The starting design was a 123-residue nanobody (VHH) directed at a DRBM domain-containing protein from Trametes cubensis. All structures and binding outcomes described here were computed, not measured. Residues are numbered sequentially along each chain, not by an antibody scheme.

Target sequence: MWGYLPQLNQWGGTALNWETERVGGKDHIPIFKAIPVYHGERLEVFAAQGESKKAAKENAAALMAQSGHC

Starting nanobody: QVQLQESGGGLVQAGGSLRLSCTASGRDFRIVASGWFRQAPGKEREFVATVNWRGGITDYADSVKGRFTISRDNAKNTVYLQMNSLKPEDTAVYYCAATTLDLGGDGRLKQYWGQGTQVTVSS

Here is the predicted structure of the unmutated complex.
Amino acid sequence: MWGYLPQLNQWGGTALNWETERVGGKDHIPIFKAIPVYHGERLEVFAAQGESKKAAKENAAALMAQSGHC
Amino acid sequence: QVQLQESGGGLVQAGGSLRLSCTASGRDFRIVASGWFRQAPGKEREFVATVNWRGGITDYADSVKGRFTISRDNAKNTVYLQMNSLKPEDTAVYYCAATTLDLGGDGRLKQYWGQGTQVTVSS
């Protein structure tokens, strides 16, 4: 079983949102960034990148979950 | 409230080293993760390194891997950035960030920023 995104979404409910954007990569290898936003607070320490918006969010969710608080 | 104070910046020649420190102070908080970010003139602030406090797991921007090391001292509420093999493109204001658990209030995660410390690498 992998991926912490469902766990964090359940924990945060409507208070947890995500900012995603493409931040680089070549035409066929994009790079996306995801930043968790909790109660309106951008938690940039937990930002992460990935080859899709979903992958970036999953990586950021893993960082948040590994903090031991979510 | 939590205050973050960076120190250790300065002027250094290319190839040199610097060690940055960032100490958190305040009451009723616990650090859950810390990071370093940097902003060069005319550029957006960019990620440099992060460490989670519980397991010590680290992550680095590709541009600094192998040259920079993040570490923390739990007893001192301090995070460090050891910067080796510095290049002129590392010139920036370096900001410490920390995500904390608010032990005295609503129990929410909050993120704080330091005021920044200048690092200048001359060629």

The nanobody sat against the target's helical Glu44, Val45 and Phe46. Its framework Phe37, Arg45 and Trp113 gathered around Glu44, with Arg45 forming a salt bridge, while its Ala33 and Thr99 rested on Phe46. CDR3 stretched across the target's Tyr38, His39, Leu43 and His69, and Arg54 of CDR2 reached the target's Gly68.

Owing to V32A in CDR1, the complex was predicted to stay about as stable as before. Valine had only grazed the target's Phe46 and Ser67, and alanine grazed His69 instead, so little packing seemed to be at stake. The starting sequence remained the working design.

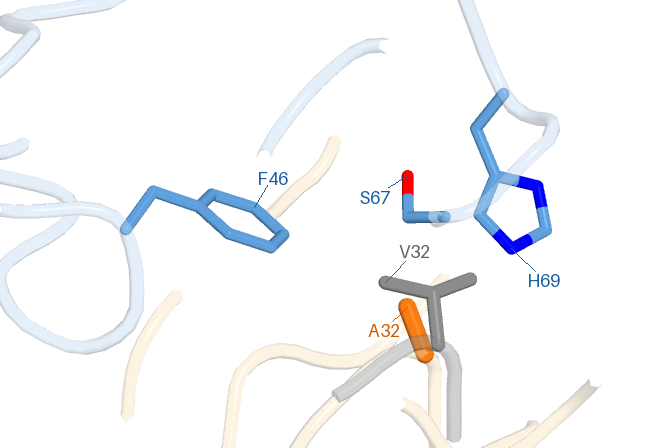
V32A near target Phe46, Ser67 and His69, with the old side chain gray, the new one orange and target residues blue. The close-ups each come from a single predicted structure, whose polar contacts are dashed; some don't hold up in repeat predictions, and the text doesn't count them.

The variant combining V32P, R108I and Q111N was annotated as lowering predicted affinity, and was dropped. In CDR3, Arg108 had lain on the target's Tyr38 and hydrogen-bonded to His39, while Gln111 had bonded to the backbone of Glu44 and Val45. The variant could not be placed reliably, and no single substitution could be blamed.

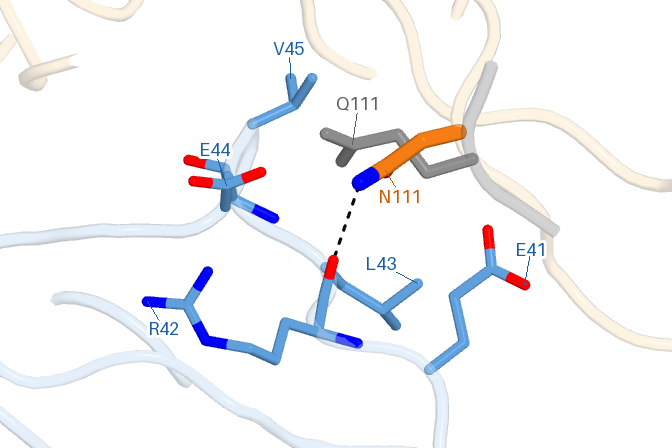
Q111N beside the target stretch from Glu41 to Val45.

As a result of T50V in CDR2, predicted affinity held. Swapping a hydroxyl for a methyl turned a faint touch on the target's Val45 into nonpolar packing, but the binder's Arg54 left Gly68, perhaps offsetting the gain. Threonine was retained.

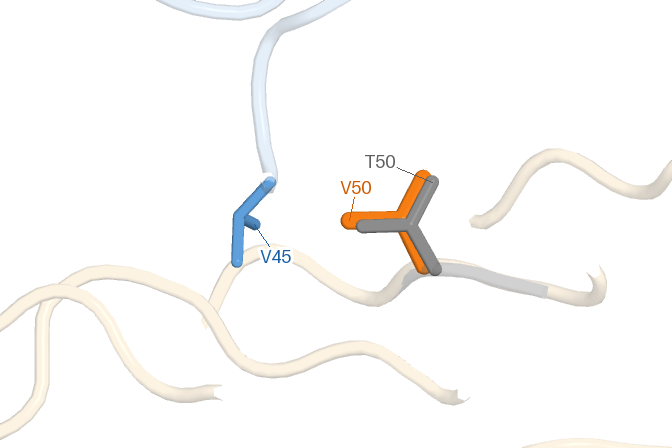
T50V beside target Val45.

Owing to Q111W, the modelled complex weakened. Glutamine had fitted along the target's Leu43, Glu44 and Val45, and the tryptophan design had no dependable binding position. The large indole may not have fitted so near the target backbone, and it was rejected.

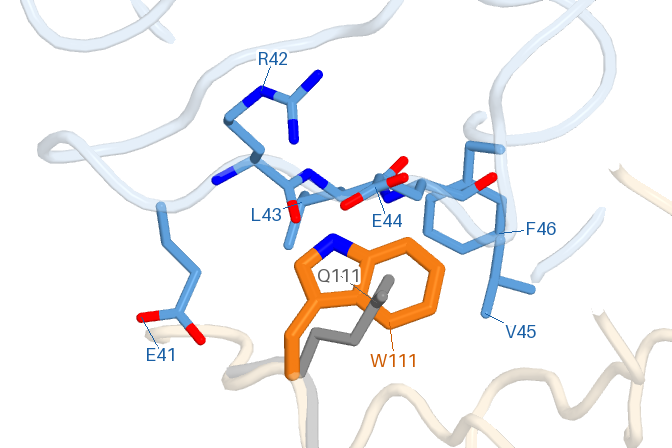
Q111W laid onto the earlier design's pose, with target Glu41 to Phe46.

Variant N52L, in CDR2, was predicted to be affinity-enhancing and became the working design. Asparagine had scarcely reached the target's helical Gln66 and Ser67, whereas leucine packed against both and against Phe46. The binder's Arg54 also gained Ser67, and its Ile57 gained Gln66. A nonpolar side chain of similar size probably suited the edge of the aromatic ring better than an amide.

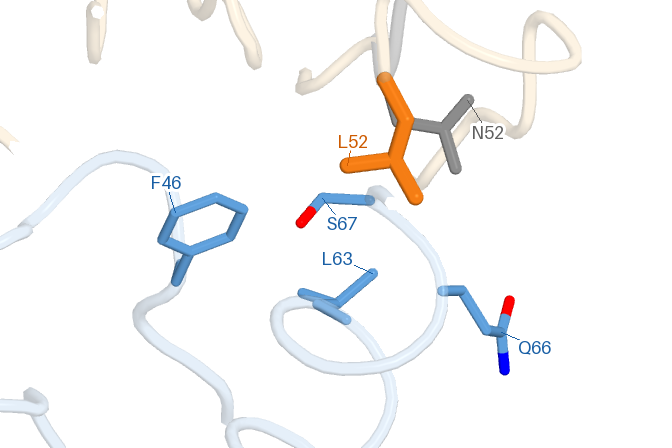
N52L among target Phe46, Leu63, Gln66 and Ser67.

As a result of A33H in CDR1, predicted affinity fell steeply. Alanine had sat directly on the target's Phe46, and no convincing arrangement emerged with histidine. The ring was presumably hard to accommodate among the neighbours it had in this design, so alanine stayed.

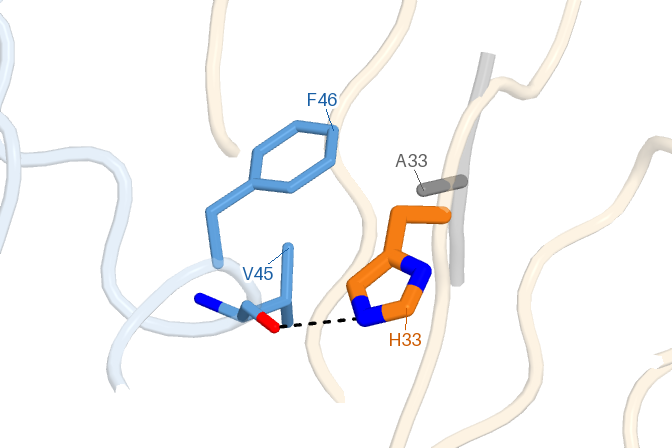
A33H next to target Val45 and Phe46.

Owing to K110Y in CDR3, the computed complex weakened greatly and its geometry became uncertain. Lysine had only brushed the target's Glu41, too little contact to explain the loss, though its positive charge may have helped near that acid. The substitution was discarded.

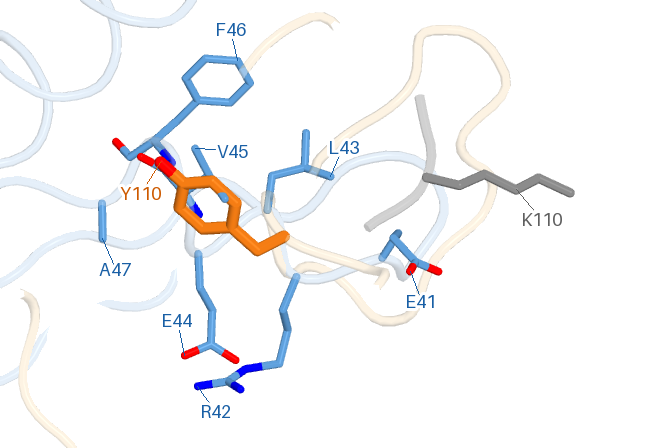
K110Y laid onto the earlier design's pose, with target Glu41 to Ala47.

The variant carrying V32Q, R54H and R108Y was predicted to be affinity-lowering and was set aside. The binder's Gln32 remained marginal, like the valine before it, and Tyr108 kept arginine's packing on the target's Tyr38 and His39. The shorter His54 lost the hold that arginine had on the target's Ser67 and Gly68. That was the most visible loss, but it was not tested alone.

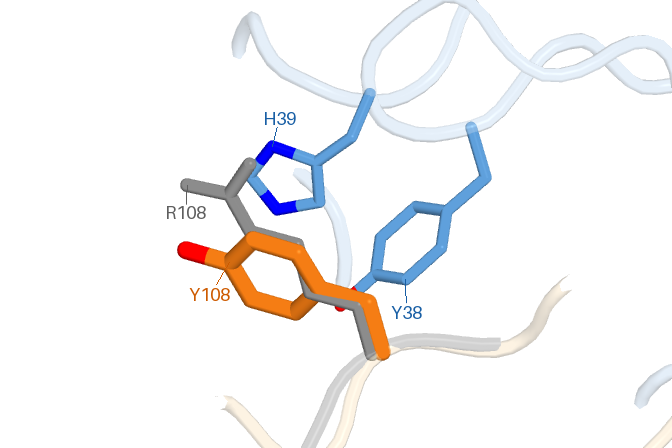
R108Y against target Tyr38 and His39.

As a result of Q111P, predicted affinity increased, and proline entered the working design. Glutamine's hydrogen bonds to the target's Glu41, Glu44 and Val45 gave way to compact packing on Glu41 and Leu43. Elsewhere, the binder's Val32 gained His69, Ala33 gained Val45 and Arg108 bonded to His39, while its Leu52 slipped off Ser67 and its Leu101 and Leu109 off His69. The hydrogen bonds at position 111 were thus dispensable, and the rigid ring may have settled CDR3 into a better shape.

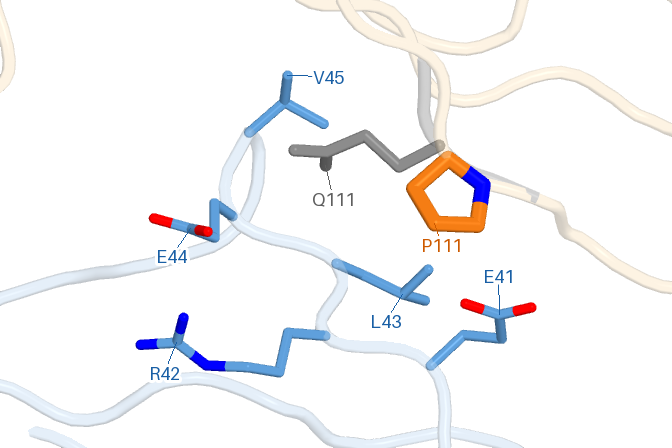
Q111P alongside target Glu41 to Val45.

Owing to P111R, the complex was predicted to weaken sharply, so proline was kept. Its packing on the target's Glu41 and Leu43 was replaced by no trustworthy fit, despite the acids nearby. Together with the tryptophan result, this suggested that the position disfavored large side chains.

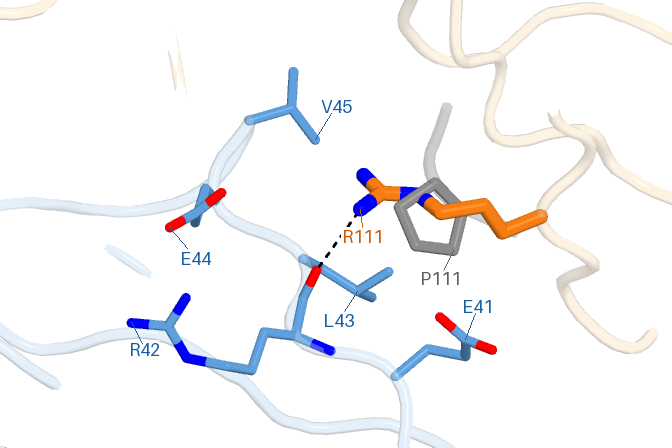
P111R alongside target Glu41 to Val45.

The variant with A33H, T99V and G107R was annotated as enhancing predicted affinity and became the working design. The binder's His33 kept alanine's packing on the target's Val45 and Phe46 and added a hydrogen bond to the Val45 backbone. In CDR3, Val99 spread over the target's nonpolar Leu43, Val45 and Phe46, where threonine had met only Phe46. Position 107 made no lasting contact before or after. The binder's Leu52 regained Ser67, while its Ile57 lost Gln66 and Leu109 lost Leu43. No substitution could be credited alone, but histidine's changed fortunes suggested a dependence on context, perhaps Val99 or the previously added Pro111.

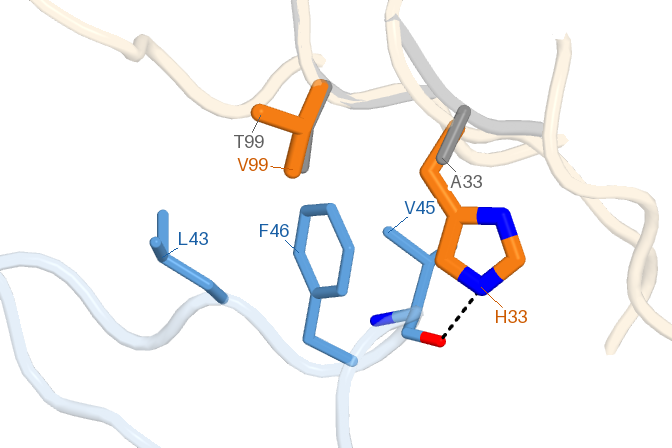
T99V and A33H against target Leu43, Val45 and Phe46.

As a result of S34W and L109S, predicted affinity dropped heavily, and neither was kept. Ser34 of CDR1 had lightly touched the target's Val45, and Leu109 of CDR3 had rested on the strand residue Tyr38. With no reliable model of the complex, crowding by tryptophan and lost nonpolar contact at serine were both plausible causes.

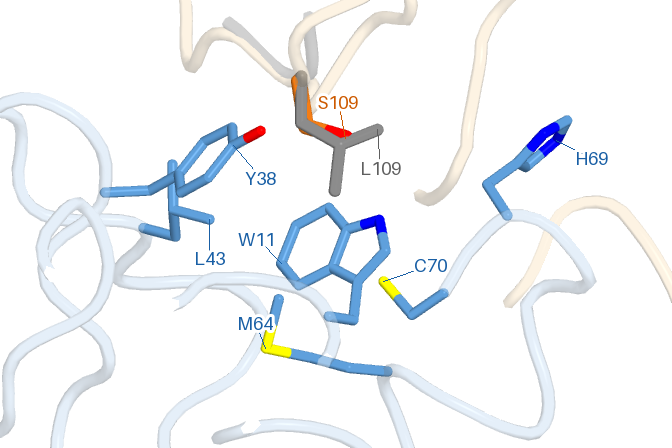
L109S laid onto the earlier design's pose, near target Trp11, Tyr38, Leu43 and His69.

Owing to L52Y, R108K and L109F, the modelled complex weakened markedly and had no well-defined arrangement. The binder's Leu52 had packed on the target's Phe46, Gln66 and Ser67, its Arg108 on Tyr38 and His39, and its Leu109 on Tyr38. Aromatic rings may have overfilled the leucine sites, or lysine may have been a poor stand-in for the flat guanidinium group. The working design was unchanged.

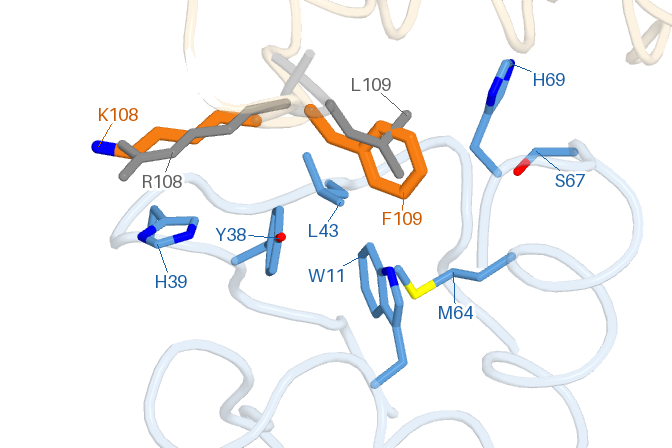
L109F and R108K near target Trp11, Tyr38, His39 and His69.

Variant A97L, at the base of CDR3, was predicted to be strongly affinity-lowering and was dropped. Alanine had just reached the target's Val45, and the leucine design could not be positioned with confidence. A light contact apparently did not mean there was room to fill.

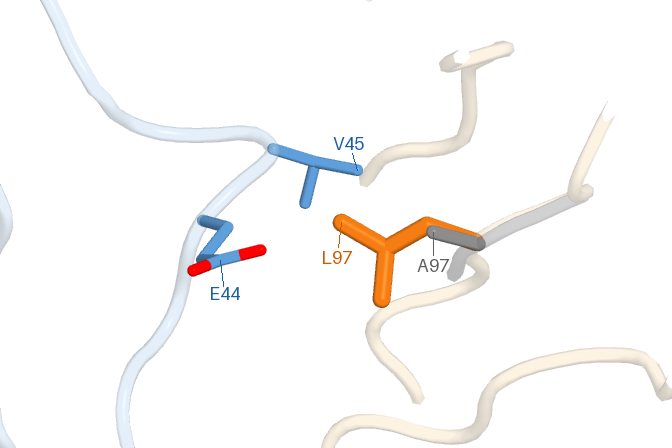
A97L laid onto the earlier design's pose, beside target Glu44 and Val45.

As a result of L101R in CDR3, computed affinity stayed about level. Leucine had skimmed the target's loop residue His69, while arginine packed on it and hydrogen-bonded to its backbone. The added contact brought no clear benefit, and the substitution was not adopted.

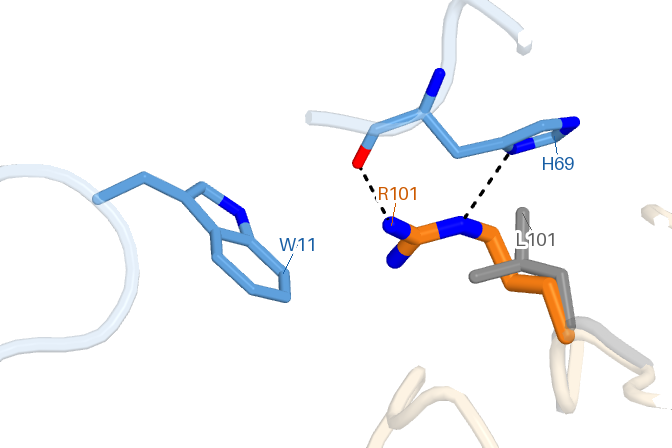
L101R near target Trp11 and His69.

Owing to L109A, the complex was predicted to weaken severely, and leucine stayed. Leucine had packed on the target's Tyr38, whereas the alanine design found no secure placement. This lone substitution suggested that the site needed nonpolar bulk, consistent with the earlier serine-containing design.

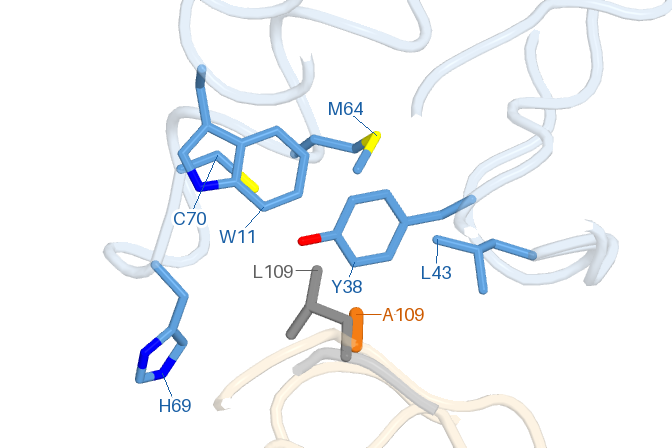
L109A laid onto the earlier design's pose, near target Trp11, Tyr38, Leu43 and His69.

The variant pairing T100I with L101R in CDR3 was annotated as enhancing predicted affinity and was adopted. Arg101 packed on and hydrogen-bonded to the target's His69, which leucine had hardly reached, and the binder's Leu109 returned to His69 as well. Neither threonine nor isoleucine at position 100 held a target contact. Because L101R alone had been neutral, isoleucine seemed to make the difference in this pairing, possibly by shaping the loop.

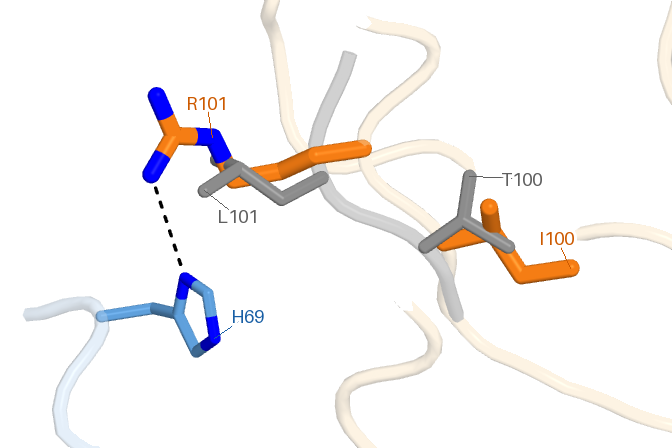
L101R and T100I with target His69.

That design was the best overall, with a confidently modelled interface and far better predicted binding than the start. It carried A33H, N52L, T99V, T100I, L101R, G107R and Q111P.

Final nanobody: QVQLQESGGGLVQAGGSLRLSCTASGRDFRIVHSGWFRQAPGKEREFVATVLWRGGITDYADSVKGRFTISRDNAKNTVYLQMNSLKPEDTAVYYCAAVIRDLGGDRRLKPYWGQGTQVTVSS

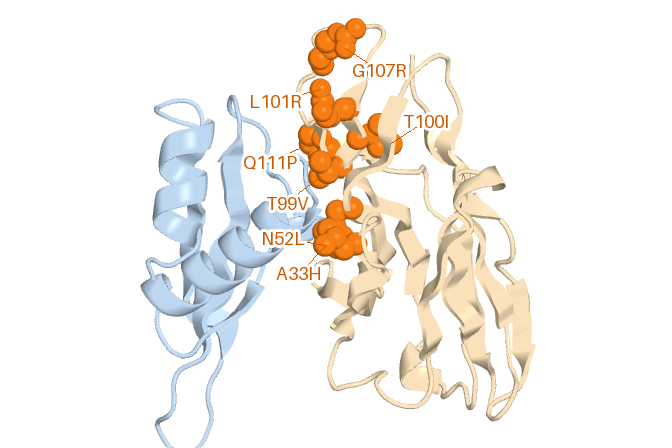
The final complex, with the target pale blue, the binder pale orange and side chains that differ from the start as orange spheres.

Overall, the predictions favored close-fitting, mostly nonpolar cover for the target's Leu43, Val45, Phe46 and Leu63. The binder supplied it with leucine at 52, valine at 99 and a compact proline at 111, joined by a backbone-bonding histidine at 33 in the later context. A second anchor was leucine at 109, against the target's Trp11, Tyr38 and His69, with isoleucine at 100 possibly supporting the loop. Around these, binder arginines met the target's polar and loop residues: Arg45 at Glu44, Arg54 at Ser67 and Gly68, Arg101 at His69 and Arg108 at His39. Framework Phe37 and Trp113 also stayed on the target's Glu44, though they and Arg45 were never varied.

The predictions argued against shrinking the binder's Leu109, enlarging Ala97 to leucine, replacing Lys110 with tyrosine, putting large side chains at 111, or introducing His33 without its later neighbours. Aromatics at 34, 52 and 109 were also suspect, though they were tried only in combinations.